Interviewer: The binder covers a largely helical surface of the PTS system lactose-specific EIIA component, where hydrophobic patches lie among many charged side chains.

The target sequence is: MESHEKTAFEIIAAAGDSFSLLIEAMKWAREGDFEKAEFKVKEADEILIKAHRLQTEIIVSETRGEKLEFSALLVHAQDHLMNAMLAKPFVLEIINLYKRLAQERGGK

The binder is a nanobody, and its starting sequence is: DVQLVESGGGLVQAGGSLRLSCAASGFLLSTYANYWGRQAPGKGREWVSGITASGSYTVYASSVKGRFTISRDNAKNTLYLQMNNLKPEDTALYYCAREERFFGIASTYWGQGTQVTVSS

A model of the two together, with the target as the first chain:
């Protein structure tokens, strides 16, 4: 019972932390420090993988017939996780754009 | 009590080497990303190197890449910075940091630092 509320808070925290790191990665890329940008993406990814495993455990429990009590907190947690997961590929594309821009200025 | 205590600094000739240590207490280094930073006299704080919480990925500022190596010994709860081929421009107060985030809000805890002086 209490474990699902704790899990929801853990997912919200991890999704927020991951999203914050992805935003920071774009800042470093904008400033031309692509090594630091990639490091921030790696930090974010480590957190996101953990959060996704927590969500997967909930889904696996439900598919095995365990009754899950509906919770607005749990729904909210999964929304945060999905937003962070969506942000990652966009951030990677933006970093690639900044790399292309840096190449064009330095090498035409 | 959360503490980060750096040691291993000193005076060294250009071209020399030093190994800095950062002993952590009150928390596990493996729970957080860890960084080395430095501050030269009259200049702002500069990041130097970082290692992820898992230890699987490291990063270096371009000015030190190839000369410095970050590592961590989780059993000793200690972070290291091996500094080779030191240059006068590496002279700075070196400090370790843990970076944590809580619901997306970042905060950084810094050690007090250890002085590295590289003479030409």
């Amino acid at each position: 019972m209490e474990s699902h509320e704790k899990t929801a808070f853990e997912i919200i925290a991890a999704a927020g932390d991951s999203f914050s790191l992805l935003i920071e990665a774009m800042k470093w890329a904008r400033e031309g420090d692509f090594e630091k940008a990639e490091f921030k993406v790696k930090e974010a990814d480590e957190i996101l993988i953990k959060a996704h495993r927590l969500q997967t455990e909930i889904i696996v429990s439900e598919t095995r017939g365990e009754k899950l009590e509906f919770s607005a907190l749990l729904v909210h947690a999964q929304d945060h996780l999905m937003n962070a997961m969506l942000a990652k590929p966009f951030v990677l594309e933006i970093i690639n754009l900044y790399k292309r821009l840096a190449q064009e200025r330095g090498g035409k | 009590d959360v503490q980060l205590v750096e040691s291993g600094g000193g005076l060294v000739q250009a071209g020399g080497s030093l190994r800095l240590s950062c002993a952590a207490s009150g928390f596990l280094l493996s729970t957080y990303a860890n960084y080395w930073g430095r501050q030269a006299p009259g200049k702002g704080r500069e990041w130097v190197s970082g290692i992820t919480a898992s230890g699987s990925y490291t990063v270096y500022a371009s000015s030190v890449k190839g000369r410095f190596t970050i590592s961590r010994d989780n059993a000793k709860n200690t972070l290291y910075l091996q500094m080779n081929n030191l240059k006068p421009e590496d002279t700075a107060l070196y400090y370790c940091a843990r970076e944590e985030r809580f619901f997306g809000i970042a905060s950084t805890y810094w050690g007090q630092g250890t002085q590295v002086t590289v003479s030409s």

Numbering runs sequentially along each chain, with no antibody scheme. What kind of evidence are we discussing?

Designer: Every structure and binding effect here is a computed prediction, and none is an experimental measurement. Each substitution is compared with the baseline, the best design so far.

Interviewer: The first trial is Gly50→Arg, in the binder's CDR2. What happens?

Designer: Predicted affinity decreases sharply. Gly50 only grazes the target's Phe39, and with arginine the nanobody cannot be placed reliably. There may be no room for a long side chain here, though there are no new contacts to confirm that.

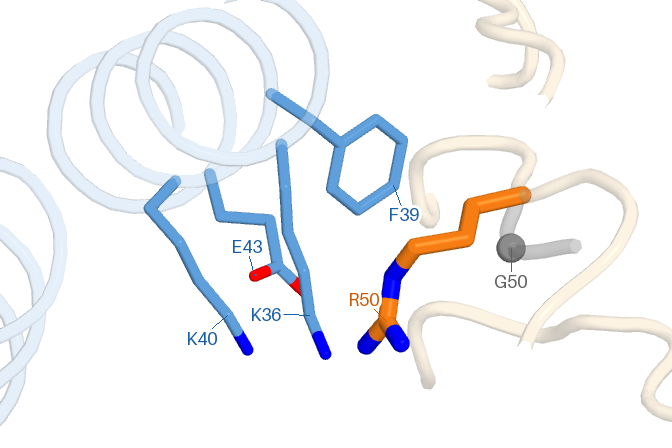
Gly50→Arg, with the old residue in gray, the new in orange, and target Lys36, Phe39, Lys40 and Glu43 in blue. In every panel, a dashed line is a polar contact in that particular model; the text goes by what most predictions agree on, which may be fewer bonds.

Interviewer: What about Ala33→Thr, in CDR1?

Designer: It is predicted to be beneficial. Alanine rests against the target's Glu43. Threonine keeps that contact, adds a hydrogen bond to the same glutamate and reaches target Phe39. Its hydroxyl and methyl plausibly suit a spot where a carboxylate adjoins an aromatic ring. Thr33 joins the baseline.

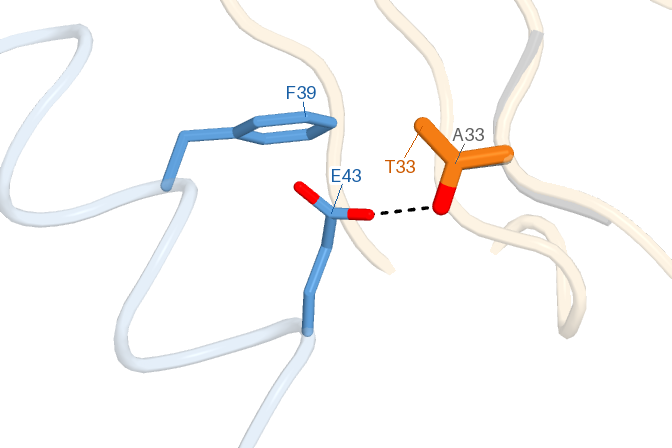
Ala33→Thr beside target Phe39 and Glu43.

Interviewer: How does Arg101→Lys fare in CDR3?

Designer: Predicted affinity decreases steeply. Lysine preserves arginine's salt bridge to target Glu24 and its contacts with Ser20 and Leu21, but no longer lies against Asp17. The binder's Gly104 also loses its backbone hydrogen bonds to target Asp17 and Ser20. Positive charge alone seems insufficient, and arginine's broad guanidinium group may help seat the loop.

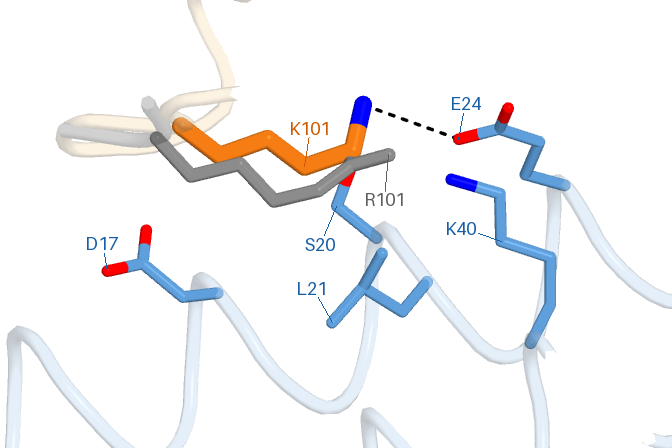
Arg101→Lys among target Asp17, Ser20, Leu21, Glu24 and Lys40.

Interviewer: Back in CDR1, what does Thr33→Ser do?

Designer: It is predicted to be neutral. Serine retains the hydrogen bond to target Glu43 and gives up the contact with Phe39. Since both residues with a hydroxyl perform alike, that group probably matters more than the methyl. The baseline keeps threonine.

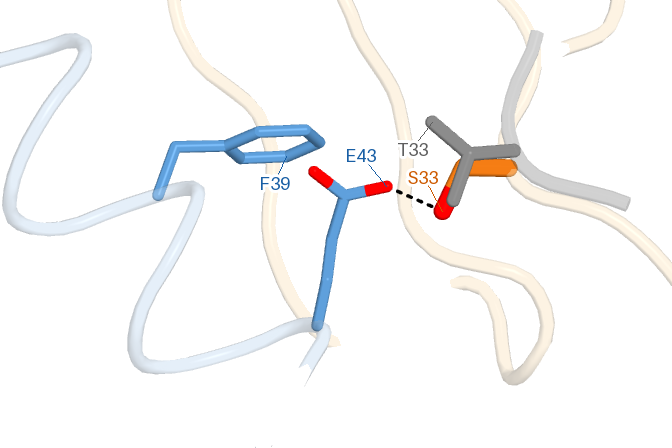
Thr33→Ser with target Phe39 and Glu43.

Interviewer: And Val59→Ala, in CDR2?

Designer: Predicted affinity is essentially unchanged. Alanine still meets target Phe39 but falls short of Glu35, and the binder's framework Trp47 loses contacts with target Trp28 and Asp33. New hydrogen bonds from CDR2 to target Glu46 may compensate. Valine stays.

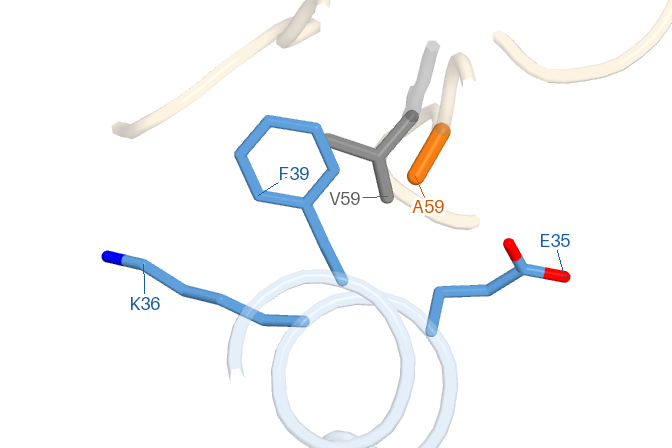
Val59→Ala near target Glu35, Lys36 and Phe39.

Interviewer: In the same loop, what comes of Tyr57→Leu?

Designer: That substitution is predicted to be strongly deleterious. Tyrosine lies across the target's Phe39, Lys42 and Glu46, while leucine reaches only the first two. A flat ring may fit against the phenyl group and the lysine's hydrocarbon stem better than a branched side chain does.

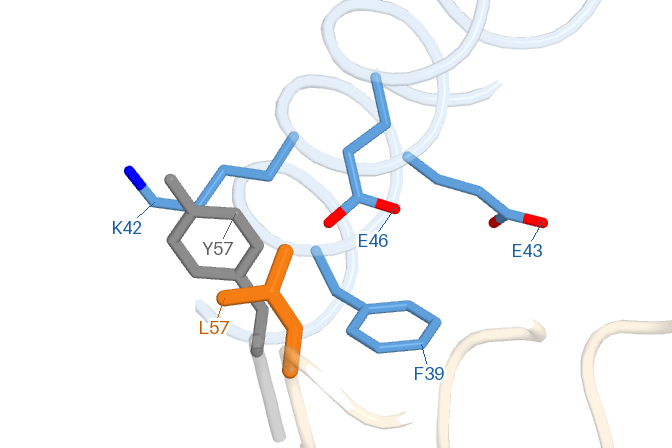
Tyr57→Leu alongside target Phe39, Lys42, Glu43 and Glu46.

Interviewer: What is the result of Thr52→Ile, also in CDR2?

Designer: The predicted effect is neutral. Threonine touches target Phe39 and hydrogen-bonds to Glu46. Isoleucine cannot make that bond, but touches both residues and Glu43 too, while the binder's Ser56 picks up a bond to Glu46. The exchange looks roughly even, and the baseline stands.

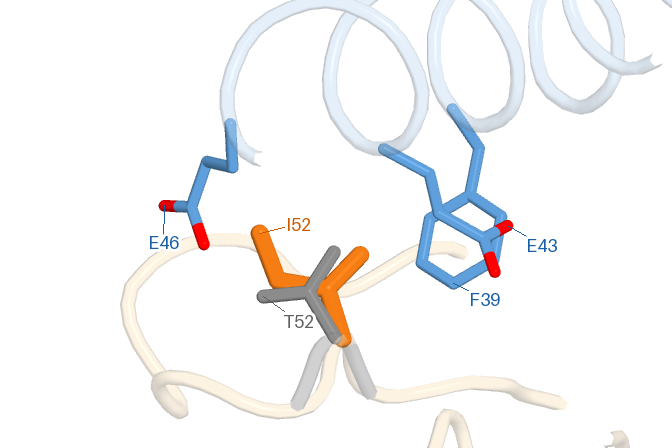
Thr52→Ile next to target Phe39, Glu43 and Glu46.

Interviewer: How about Tyr57→His?

Designer: Predicted affinity holds about level, so tyrosine remains. Histidine keeps target Phe39 and Lys42 and loses Glu46, just as leucine does. The list of partners therefore cannot explain their different outcomes. My inference is that the flat aromatic ring, which histidine shares with tyrosine, is what counts.

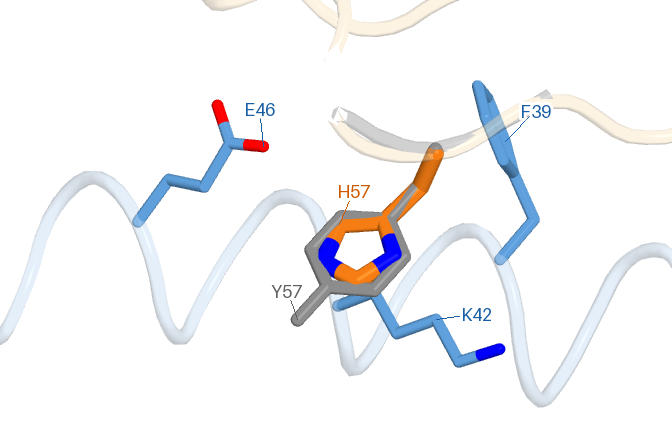
Tyr57→His with target Phe39, Lys42 and Glu46.

Interviewer: What happens with Thr52→Leu?

Designer: Predicted affinity increases, and Leu52 enters the baseline. Leucine gives up threonine's hydrogen bond to target Glu46 and nestles against Phe39, Lys42 and Glu43, while the binder's Ser56 bonds to Glu46. Those charged residues have nonpolar stems that a hydrophobic group can cover. Leucine branches farther from the backbone than isoleucine, which may explain why it reaches Lys42 and fits better.

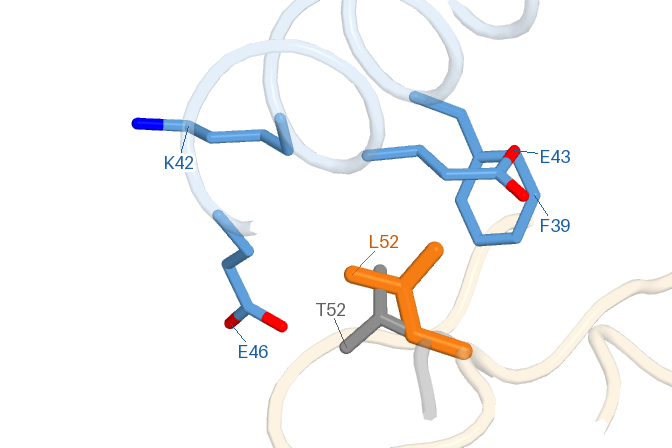
Thr52→Leu among target Phe39, Lys42, Glu43 and Glu46.

Interviewer: Returning to CDR3, what does Arg101→Asn give?

Designer: A large decrease in predicted affinity. Asparagine touches only Asp17 on the target, so the salt bridge to Glu24, the hydrogen bond to Ser20 and the contact with Leu21 all disappear. A short, uncharged amide seems unable to span this acidic stretch as arginine does.

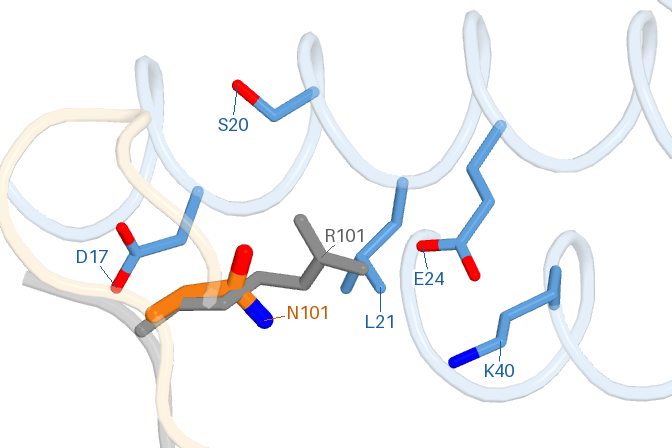
Arg101→Asn near target Asp17, Ser20, Leu21, Glu24 and Lys40.

Interviewer: And Ile51→Val, in CDR2?

Designer: This one is predicted to be neutral. Either side chain merely brushes the target's Phe39, so removing a carbon probably changes little at the interface. Isoleucine is retained.

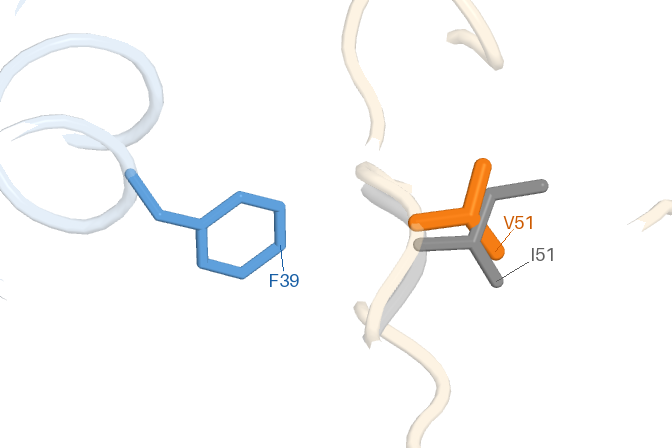
Ile51→Val and the target's Phe39.

Interviewer: What does Val59→Glu do?

Designer: It leaves predicted affinity about where it is. Like valine, glutamate sits against target Glu35 and Phe39, despite sharing the former's charge. The binder's Trp47 loses contacts with target Trp28 and Asp33 but gains Phe39. The position appears tolerant, and the baseline keeps valine.

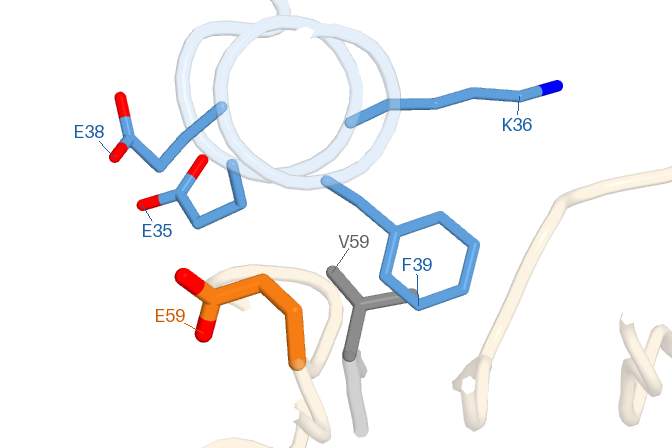
Val59→Glu beside target Glu35, Lys36, Glu38 and Phe39.

Interviewer: How does Ala106→Ile fare in CDR3?

Designer: It is predicted to be beneficial. Alanine has no consistent partner, whereas isoleucine reaches the target's Ser20, Leu21 and Glu24. The binder's Arg101 leaves those residues, forming salt bridges with target Asp17 and Glu43 and leaning on Ile47. The gain could come from covering the patch around Leu21, from the arginine's new position, or both. Ile106 is carried forward.

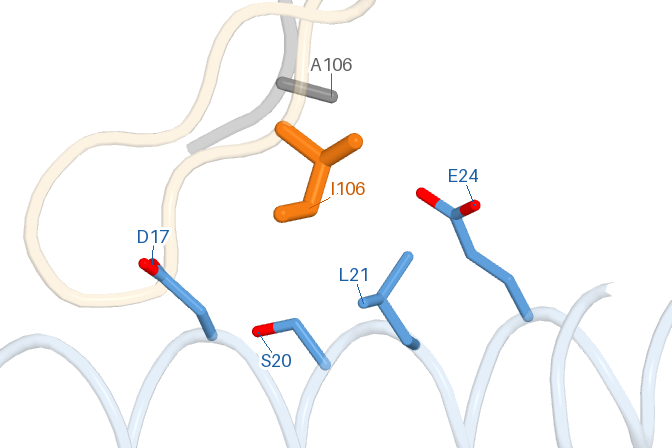
Ala106→Ile with target Asp17, Ser20, Leu21 and Glu24.

Interviewer: Nearby in that loop, what about Phe103→Ala?

Designer: Predicted affinity decreases. The phenyl ring covers a hydrophobic patch formed by target Phe9, Ile12 and Ala13. Alanine keeps only the backbone hydrogen bond to target Asp17, so the cost probably comes from leaving that patch exposed.

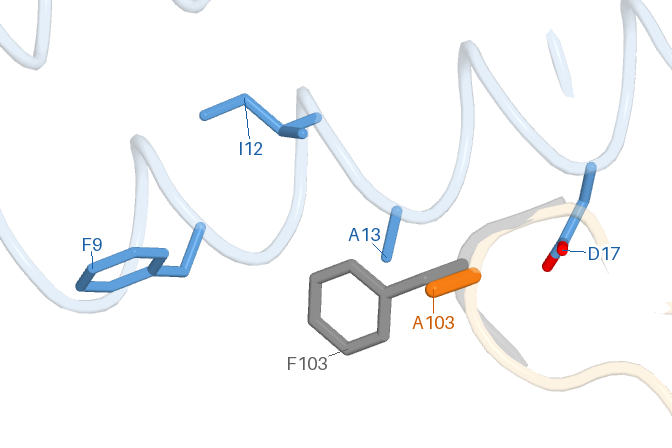
Phe103→Ala alongside target Phe9, Ile12, Ala13 and Asp17.

Interviewer: And at the neighboring position, Gly104→Ser?

Designer: It is predicted to be highly deleterious. Glycine's backbone hydrogen-bonds to target Asp17 and Ser20. Serine keeps the first bond and adds one to the backbone of target Gly16, but loses Ser20, and the binder's Arg101 returns to its earlier partners. The loop may lie so close to the helix that even a small side chain disturbs it.

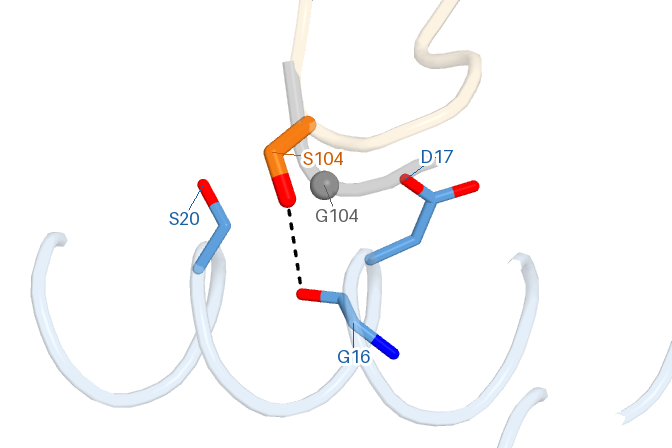
Gly104→Ser next to target Gly16, Asp17 and Ser20.

Interviewer: What follows from Tyr35→Trp, in CDR1?

Designer: A decrease in predicted affinity. Tyrosine lies against the target's Lys36 and Phe39 and hydrogen-bonds to Lys40, while tryptophan makes no lasting contact with the target. The indole lacks the hydroxyl and may be too wide for the same space.

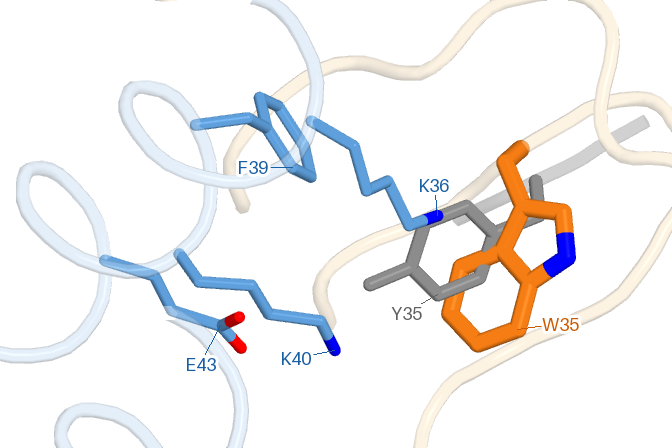
Tyr35→Trp among target Lys36, Phe39, Lys40 and Glu43.

Interviewer: What does Thr33→Ala do in the current baseline?

Designer: Predicted affinity decreases greatly. Alanine still touches target Phe39 and Glu43 but cannot hydrogen-bond to the glutamate, and a new bond to it from the binder's Tyr35 apparently does not make up the difference. This again points to the hydroxyl at position 33, although the binder's Tyr35, Tyr57 and Ile106 also lose some packing.

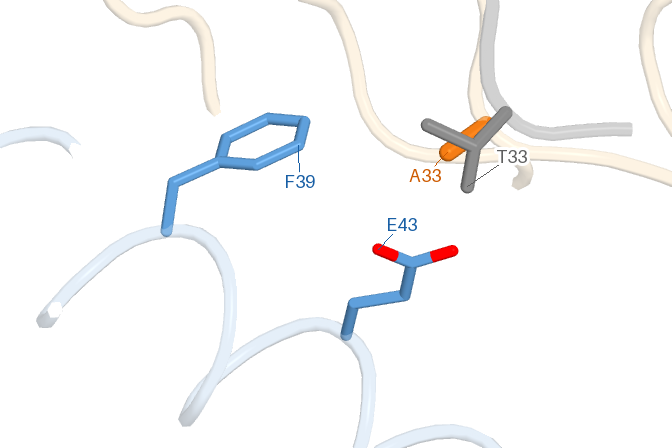
Thr33→Ala beside target Phe39 and Glu43.

Interviewer: And Val59→Ala, now with Leu52 and Ile106 present?

Designer: Once more it is predicted to be neutral. Alanine keeps target Phe39 and loses Glu35, and the binder's Trp47 sheds the same contacts as before. This time no new hydrogen bonds appear, which suggests the lost contacts contribute little. Valine remains.

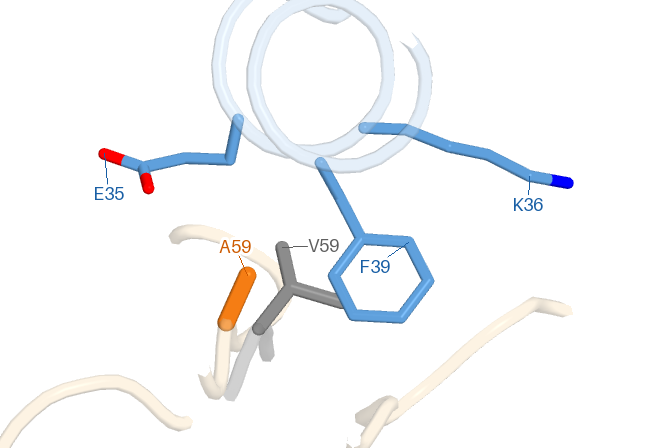
Val59→Ala with target Glu35, Lys36 and Phe39.

Interviewer: What is the outcome of Tyr57→Asp?

Designer: It is predicted to be severely deleterious. In this baseline, tyrosine rests on target Glu38, Phe39 and Lys42 and hydrogen-bonds to Glu38. Aspartate yields no trustworthy model of the complex. Removing the ring while placing a negative charge near the target's glutamates is a plausible cause.

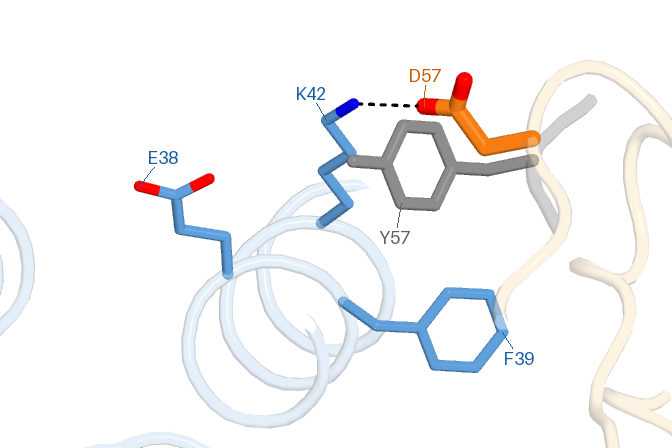
Tyr57→Asp near target Glu38, Phe39 and Lys42.

Interviewer: Which design ranks best overall?

Designer: The one combining Ala33→Thr, Thr52→Leu and Ala106→Ile. Its predicted affinity is far above that of the starting design, and its interface is modelled with confidence.

Its sequence is: DVQLVESGGGLVQAGGSLRLSCAASGFLLSTYTNYWGRQAPGKGREWVSGILASGSYTVYASSVKGRFTISRDNAKNTLYLQMNNLKPEDTALYYCAREERFFGIISTYWGQGTQVTVSS

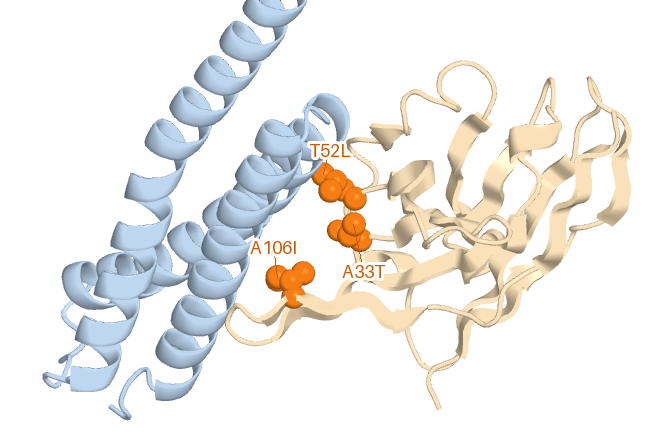
The whole final complex, with the target in pale blue, the binder in pale orange, and binder Thr33, Leu52 and Ile106 as orange spheres.

Interviewer: So what does this target want from a binder?

Designer: Around the target's Phe39, the predictions favor close packing combined with well-placed hydrogen bonds. On the binder, that means threonine or serine at 33 to bond with target Glu43, tyrosine at 35 to reach target Lys40, leucine at 52, and a flat ring such as tyrosine or histidine at 57.

Along the target helix that carries Asp17 and Ser20, they favor a CDR3 with arginine at 101 to reach the acidic residues, phenylalanine at 103 and isoleucine at 106 to cover the hydrophobic patches, and glycine at 104 to let the backbone approach. Binder positions 51 and 59 tolerate the alternatives tried.

The predictions argue against adding bulk at 35, 50 or 104, putting leucine or aspartate at 57, and stripping the hydroxyl from 33 or the ring from 103. They also disfavor replacing Arg101, even with lysine: on this charged surface, shape and reach appear to matter alongside charge.